# A minibinder interface on a Porphyromonas DUF4286 protein

The target, a DUF4286 domain-containing protein from Porphyromonas: MVLYNITWVTEAAVEETLIDYLRSTFIPSVVSDGSMHSPALHRIEKGAQEEGVSLALHFFADQLTDIDEYWCGPGAKHIATLIGKFGNRVMGFATMMRRIEL

The starting 71-residue minibinder: SAAHFGLWYRQAKKRGLEKVNPGVLREFLRRFRASLEQQLAHAEELEMSPADIKYAEETLAEVKELEKENA

Structure prediction before any mutation:
């Protein structure tokens, strides 16, 4: 089990529009493609002195190869659409993590 | 492949990083640097290829310089 986290950074004025798009379009499209599941979206809370808004969007996949194949294939199309909509108002990067059994 | 790690970063560079809100850029660079460092520290566990490691190392060096420039 591998977690794929996308960290999004944006302006406060853009946050609600980004969340609405993630909820209504991006997340459903990714999940319906079948290899990414169990989405979760969190705001990363920070102090008043920190700038911008940071969000964390998690997906799970069964294996690392599922992540690479998906985000280099169908997932890249969904990311490109999001980039086209938001331009330089939204920045993002991905982090992979292996699940540790508890 | 490491290509999806920095997809936004490469696209933003092509459009011009000066067009990104300064506060957004600073917060992004700080978090992206930390993520690249963490992934490189766990490169074997993450099964990163030599090409992925090289890409991540080169990107990390760039991001560190950009952090200094945008401090």

The site centres on the target's strands, notably V9 and the stretch from M91 to R98. The binder's helix 2 lies across these strands, while its N-terminal loop reaches the target's helical residues D68, W71, I79 and I83. All structures and effects described here come from computation, not experiment. Each mutant is built on and compared with the current lead, initially the starting design.

## Helix 2 and the N-terminal loop

Mutant 1 (R15K, K19I, V24P, E27D) is predicted to lose a great deal of affinity. It cannot be placed reliably on the target, so its contacts are unknown. Originally, binder R15 hydrogen bonds to target N88, and binder V24 rests against target V9, T10 and E11. Proline may distort helix 2 at that spot.

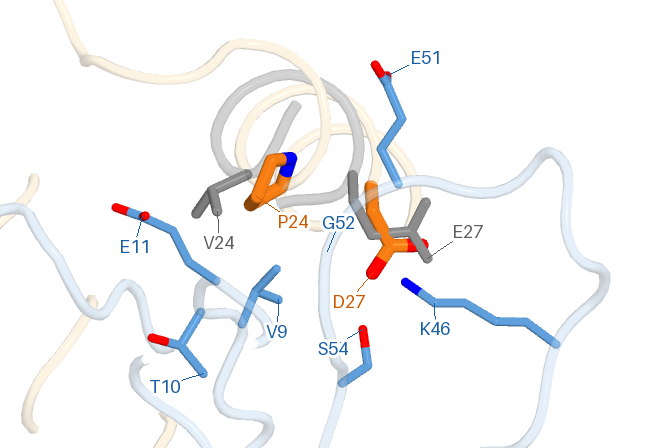
V24P and E27D, overlaid on the earlier pose near target V9, T10 and E11, with old side chains gray, new ones orange and target residues blue. Each close-up shows one of several predicted models, with close polar atoms joined by dashes; the description keeps to bonds found in a majority of the models.

Mutant 2 (H4K, V24H, F28K, R31M) is expected to bind the target far worse. Again, no dependable pose emerges. Binder F28 normally covers target V9, M91, G92 and F93, a nonpolar patch that would poorly accommodate a lysine's charge, although any of the changes could contribute.

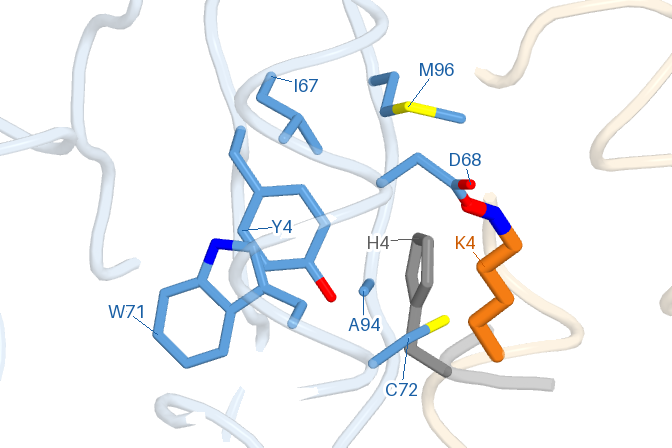
H4K beside target Y4, D68, W71 and M96.

Mutant 3 (H4R, F5V, R31I, E47L) is modelled as a much worse binder than the current lead. Binder R4 gains a salt bridge to target D68, but V5 loses the backbone pairing with target A94. Isoleucine at 31 cannot hydrogen bond to target S54, and leucine at 47 forfeits the salt bridge to target R98. These losses apparently outweigh the new charge pair.

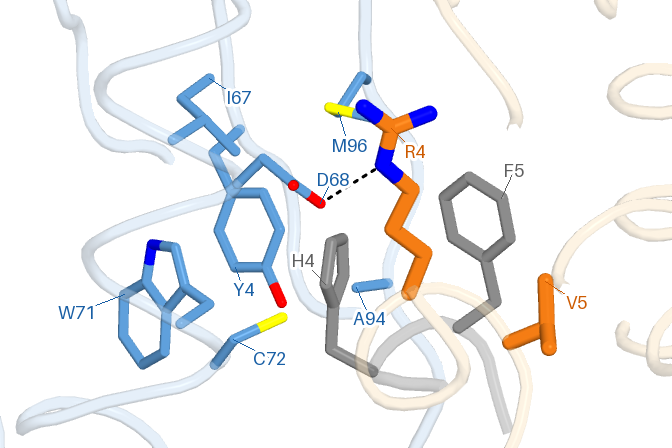
H4R and F5V near target D68, A94 and M96.

## Helix 2 and the connecting loop

With G16R and Q39M, mutant 4 is expected to form a less stable complex. Binder loop position 16 still only grazes target N88, and M39 in helix 2 touches target T95 as glutamine did. Binder W8 loses a hydrogen bond to the target's V90 backbone, but the changed positions themselves offer no clear explanation.

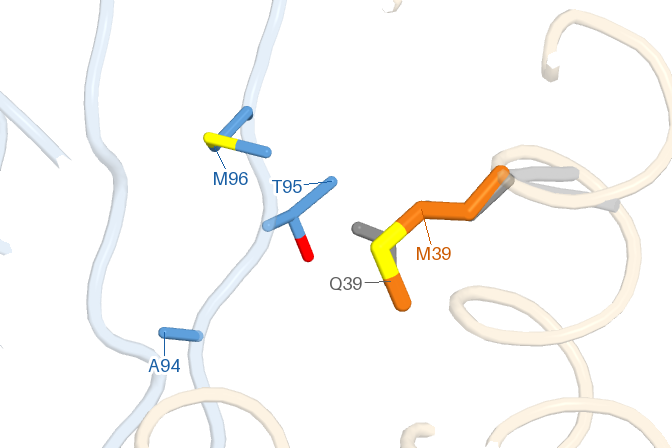
Q39M beside target A94, T95 and M96.

As a result of V20L and N21E in the loop before helix 2, mutant 5 loses predicted affinity. Binder position 20 still meets target N88 and M91, and position 21 still meets target E11. The contacts do not explain the loss, though repulsion between the neighbouring glutamates is plausible.

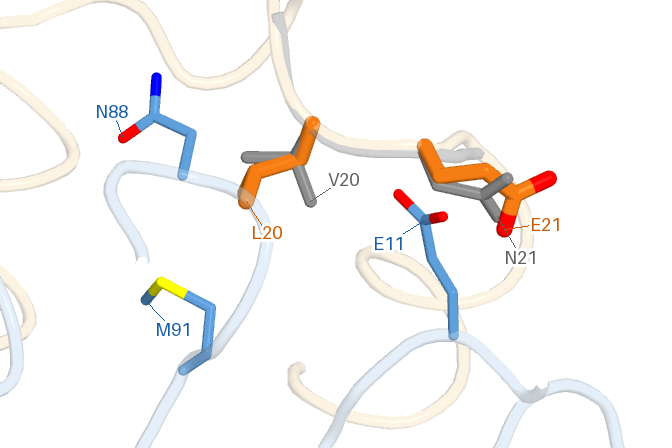
V20L and N21E near target E11, N88 and M91.

E27M, R30A, F32Y and E45K likely make mutant 6 a looser binder in the model. Methionine at 27 removes a negative charge near target E50 and extends to target K46, G52 and V53, while binder Y32 stays on target F93. However, binder K45 loses the backbone hydrogen bond to target R98, and contacts with target T95 and M96 lapse, perhaps cancelling any benefit.

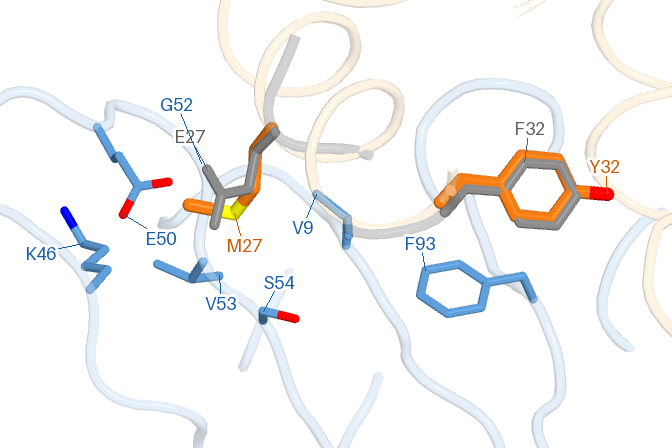
E27M and F32Y with target V9, E50, G52 and F93.

Mutant 7 (L7Y, E27W) suffers a large drop in predicted affinity. Binder Y7 adds target A80 to leucine's contacts with target I79 and I83, and binder W27 lies against target V9 and E50. Neighbouring binder residues lose contacts with target V90 and S54, suggesting that the larger rings disturb the fit.

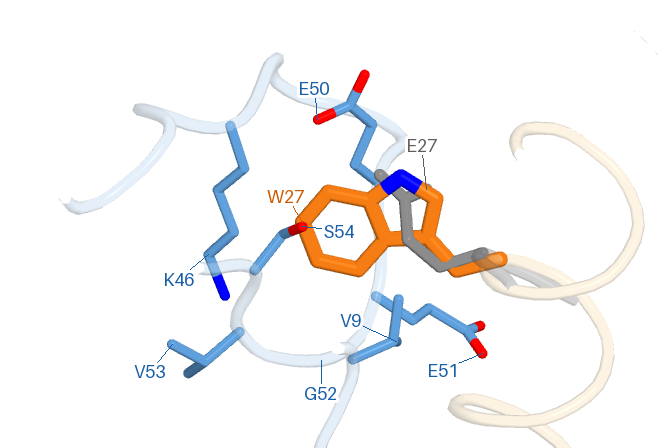
E27W among target V9, K46, E50 and S54.

## The strand surface and its flanking loops

Mutant 8 (Q11R, R15S, G23H, F28E) is computed to bind far worse. No reliable arrangement of the complex is found. The changes remove the arginine that bonds to target N88 and again put a charge in place of binder F28, where burial would probably be costly.

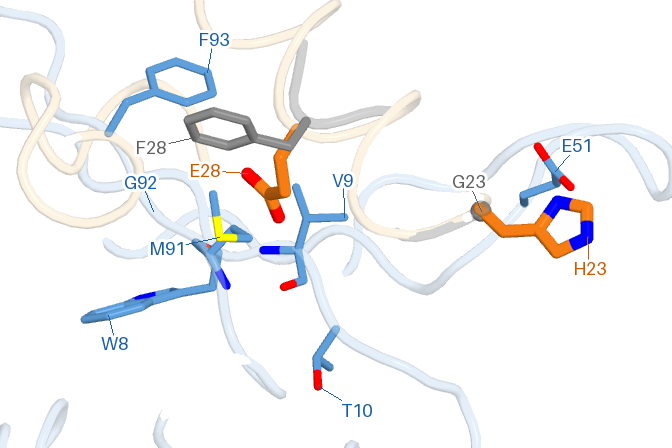
F28E and G23H, overlaid on the earlier pose near target V9, E51, M91 and F93.

Mutant 9 (H4F, W8G, E27Q, A71Q) is modelled as a better binder than the current lead. Binder Q27 sheds the charge near target E50 and hydrogen bonds to the backbone of target G52, V53 and S54, and to the S54 side chain. Unlike glutamate, its amide can both donate and accept such bonds.

Meanwhile, W8G gives up extensive hydrophobic contacts, but binder L7 now touches target W8 and pairs with the backbone of target G92, as though removing the bulky ring lets the loop settle. Binder F4 keeps target M96 while losing target Y4 and W71, and binder Q71 stays clear of the interface. No single change can be credited, and all four are carried forward.

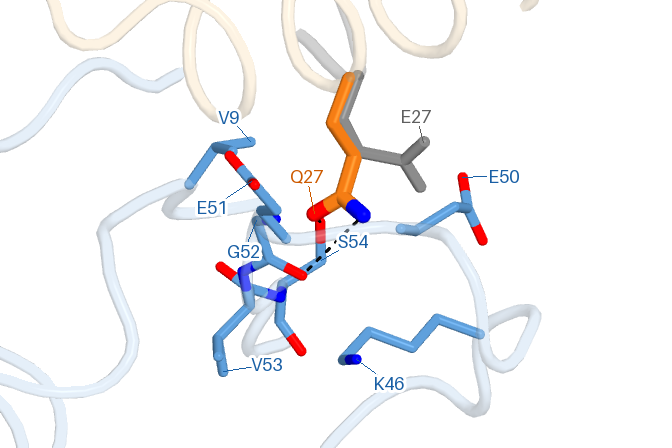
E27Q beside target E50, G52, V53 and S54.

Once L7A and V20F are introduced in mutant 10, the modelled complex is less stable. Binder A7 retains the backbone pairing with target G92 but no longer reaches target I6 or F93. Binder F20 adds contact with target M91, which seemingly does not compensate for the underfilled hydrophobic pocket.

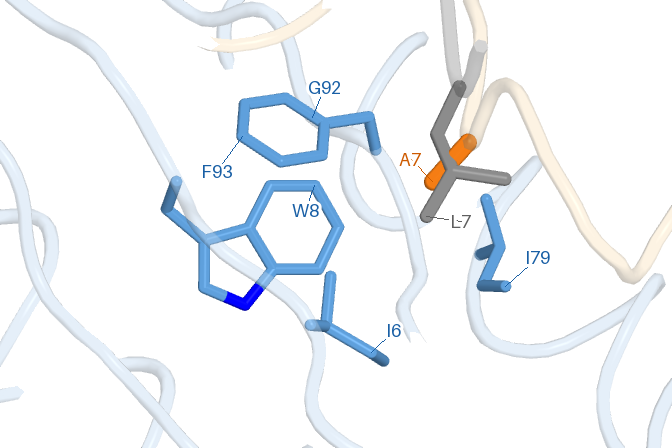
L7A among target I6, W8, I79, G92 and F93.

Through E45D and M48F, mutant 11 gains predicted affinity. Binder D45, at the end of helix 2, preserves the backbone hydrogen bond to target R98. In the following loop, F48 settles against target M96, where methionine made no lasting contact. Binder F4 leaves target M96, and binder A2 gains backbone hydrogen bonds to target Y4 and D68. The favorable pairing of an aromatic ring with methionine may explain the gain, though it is not tested alone. This mutant becomes the current lead.

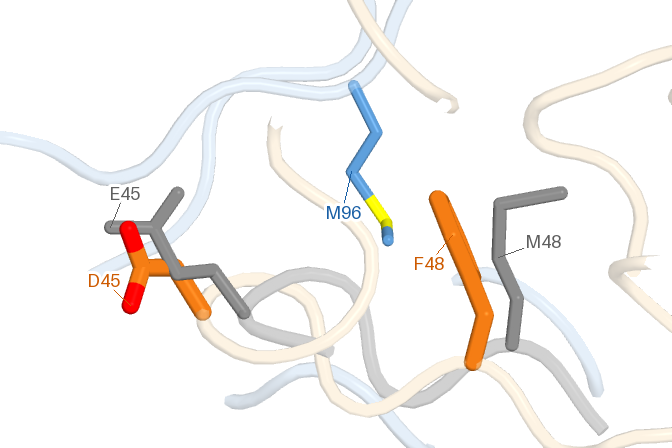
E45D and M48F, with target M96.

S1R, V24M, F28V and E47I likely make mutant 12 a far looser binder in the model. Binder R1 forms a salt bridge with target D68, and M24 spreads toward target R89, V90 and M91. Yet valine at 28 is apparently too small to reach target G92 and F93, and isoleucine at 47 cannot pair with target R98.

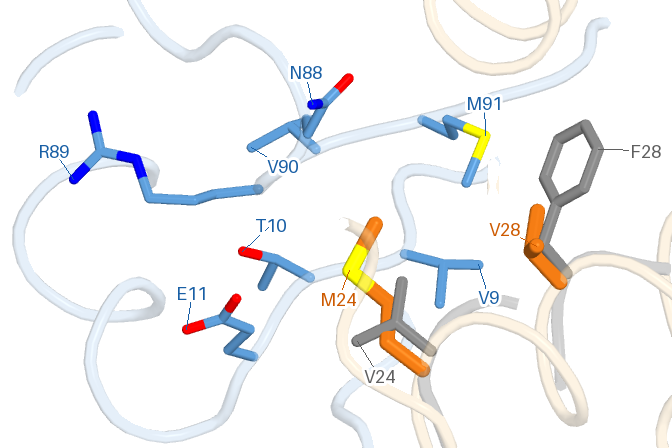
V24M and F28V near target V9, T10, V90 and M91.

Mutant 13 (F5Y, G23H) loses affinity in the prediction. Binder H23 gains a hydrogen bond to target E51. Binder Y5 still touches target C72 but loses its backbone pairing with target A94, and binder Q27 loses its bond to target V53. The added hydroxyl may displace the loop, although the histidine could also shift helix 2.

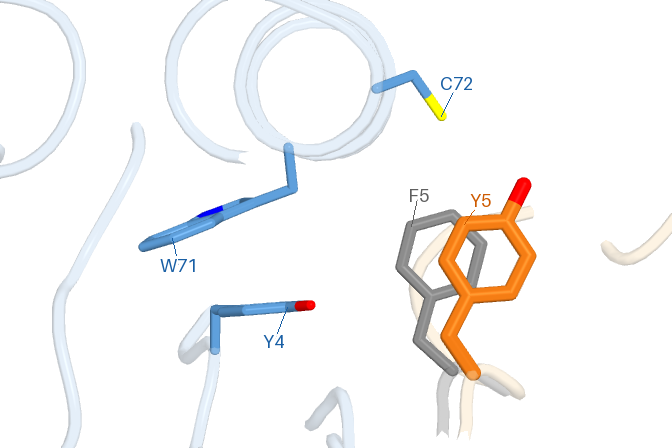
F5Y beside target Y4, W71 and C72.

## The hydrophobic pocket and the polar anchors

Mutant 14 (L7P, G23R, E47M, F48Y) is predicted to bind much worse. Binder P7 stays in the pocket but loses target I6, and Y48 remains on target M96. Binder R23 forms a salt bridge with target E51, whereas M47 abandons both target L64 and R98. The new charge pair seems a poor exchange for the old.

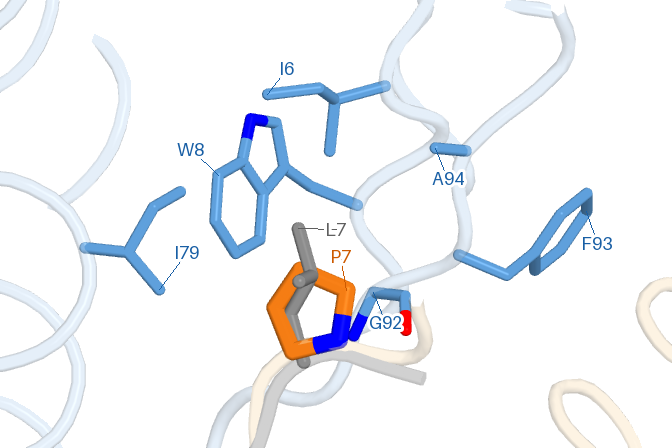
L7P among target I6, W8, I79 and G92.

Mutant 15 (A2P, L7F, Q39M, F48M) is modelled as a worse binder than the current lead. Binder F7 reaches further, to target I83, F93 and A94, but P2 loses the backbone bonds to target Y4 and D68, and M48 lets go of target M96. In the lead, binder Q39 hydrogen bonds to the backbone of target A94 and M96, which methionine's side chain cannot do.

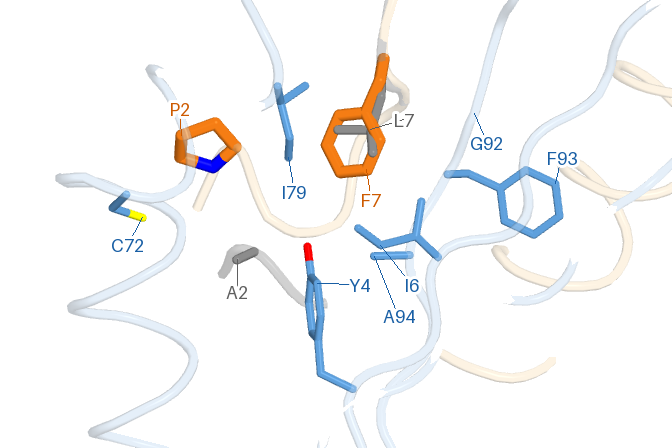
L7F and A2P near target Y4, I6, I79 and F93.

With L7F, Q11N, L25P and R31E, mutant 16 is expected to form a far less stable complex. Binder F7 again broadens its contacts, N11 stays off the target, and E31 keeps the bond to target S54 while pairing with target K46. Binder P25 touches target M91 but may distort helix 2, consistent with the loss of bonds from binder Q27 and S35 to target V53 and A94.

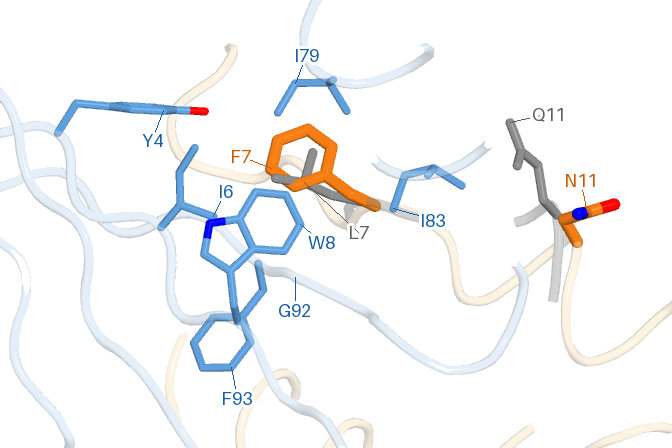
L7F and Q11N near target I6, W8, I79 and I83.

A2I, F5L, N21K and F32Q cost mutant 17 a large amount of predicted affinity. Binder K21 gains a salt bridge to target E11, and Q32 still meets target F93, though with a polar side chain. Binder I2 and L5 lose their backbone bonds to target Y4, D68 and A94, suggesting that the N-terminal loop has loosened.

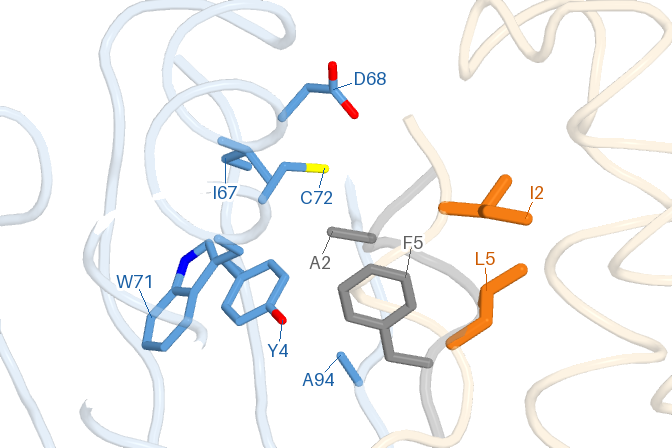
A2I and F5L near target Y4, D68, C72 and A94.

L7S and Q39L likely make mutant 18 a looser binder in the model. Binder S7 keeps the backbone pairing with target G92 but loses target I6 and I79, as expected of a small polar residue in a nonpolar pocket. Binder L39 loses glutamine's hydrogen bonds and its contact with target T95.

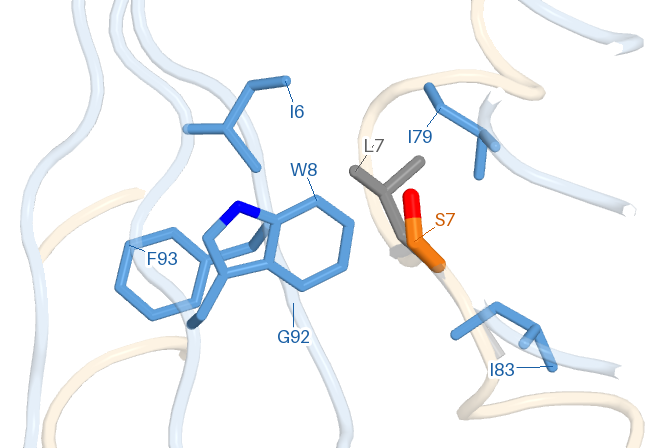
L7S among target I6, W8, I79 and G92.

Mutant 19 (F28Q, E47V) shows a steep loss of computed affinity. Binder Q28 hydrogen bonds to the backbone of target V9 but loses target G92 and presumably covers the nonpolar patch less well. Binder V47 touches target L64 and D68 but lacks the salt bridge to target R98.

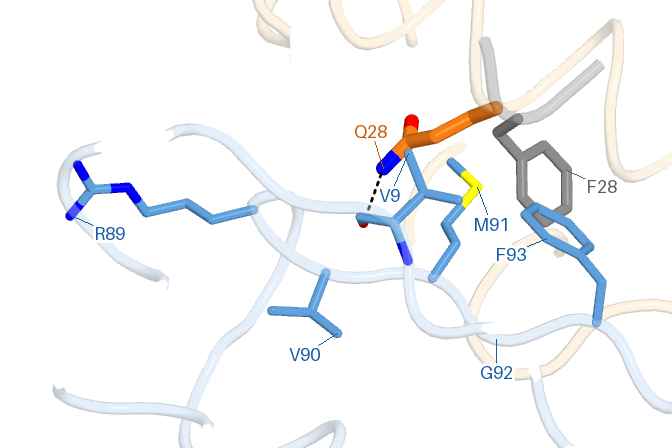
F28Q beside target V9, M91, G92 and F93.

## The interface as a whole

The best design is mutant 11, which carries H4F, W8G, E27Q, E45D, M48F and A71Q. It is predicted to bind far better than the starting design, with a confidently modelled interface.

Its sequence: SAAFFGLGYRQAKKRGLEKVNPGVLRQFLRRFRASLEQQLAHAEDLEFSPADIKYAEETLAEVKELEKENQ

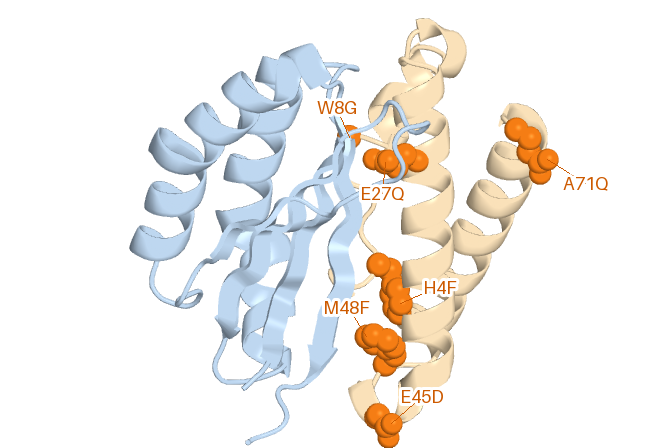
The final complex, with the target pale blue, the binder pale orange and side chains that differ from the start as orange spheres.

Because changes always come in groups, individual preferences remain inferences. The predictions favor aromatic binder residues over the target's nonpolar strand surface: F28 on target V9, M91 and F93, F32 on target F93, and F48 on target M96. In the N-terminal loop, they favor A2, F5 and a medium-sized L7, whose backbones bond to the target, with glycine at binder position 8.

Around this core, the predictions favor binder glutamines at 27 and 39 to bond with the target's backbone, R31 beside target S54, and E47 opposite target R98. Every mutant that replaces binder F28, R31 or E47 is predicted to fare far worse. The models also argue against prolines in helix 2, larger or smaller side chains at position 7, and new peripheral salt bridges gained at the expense of these established contacts.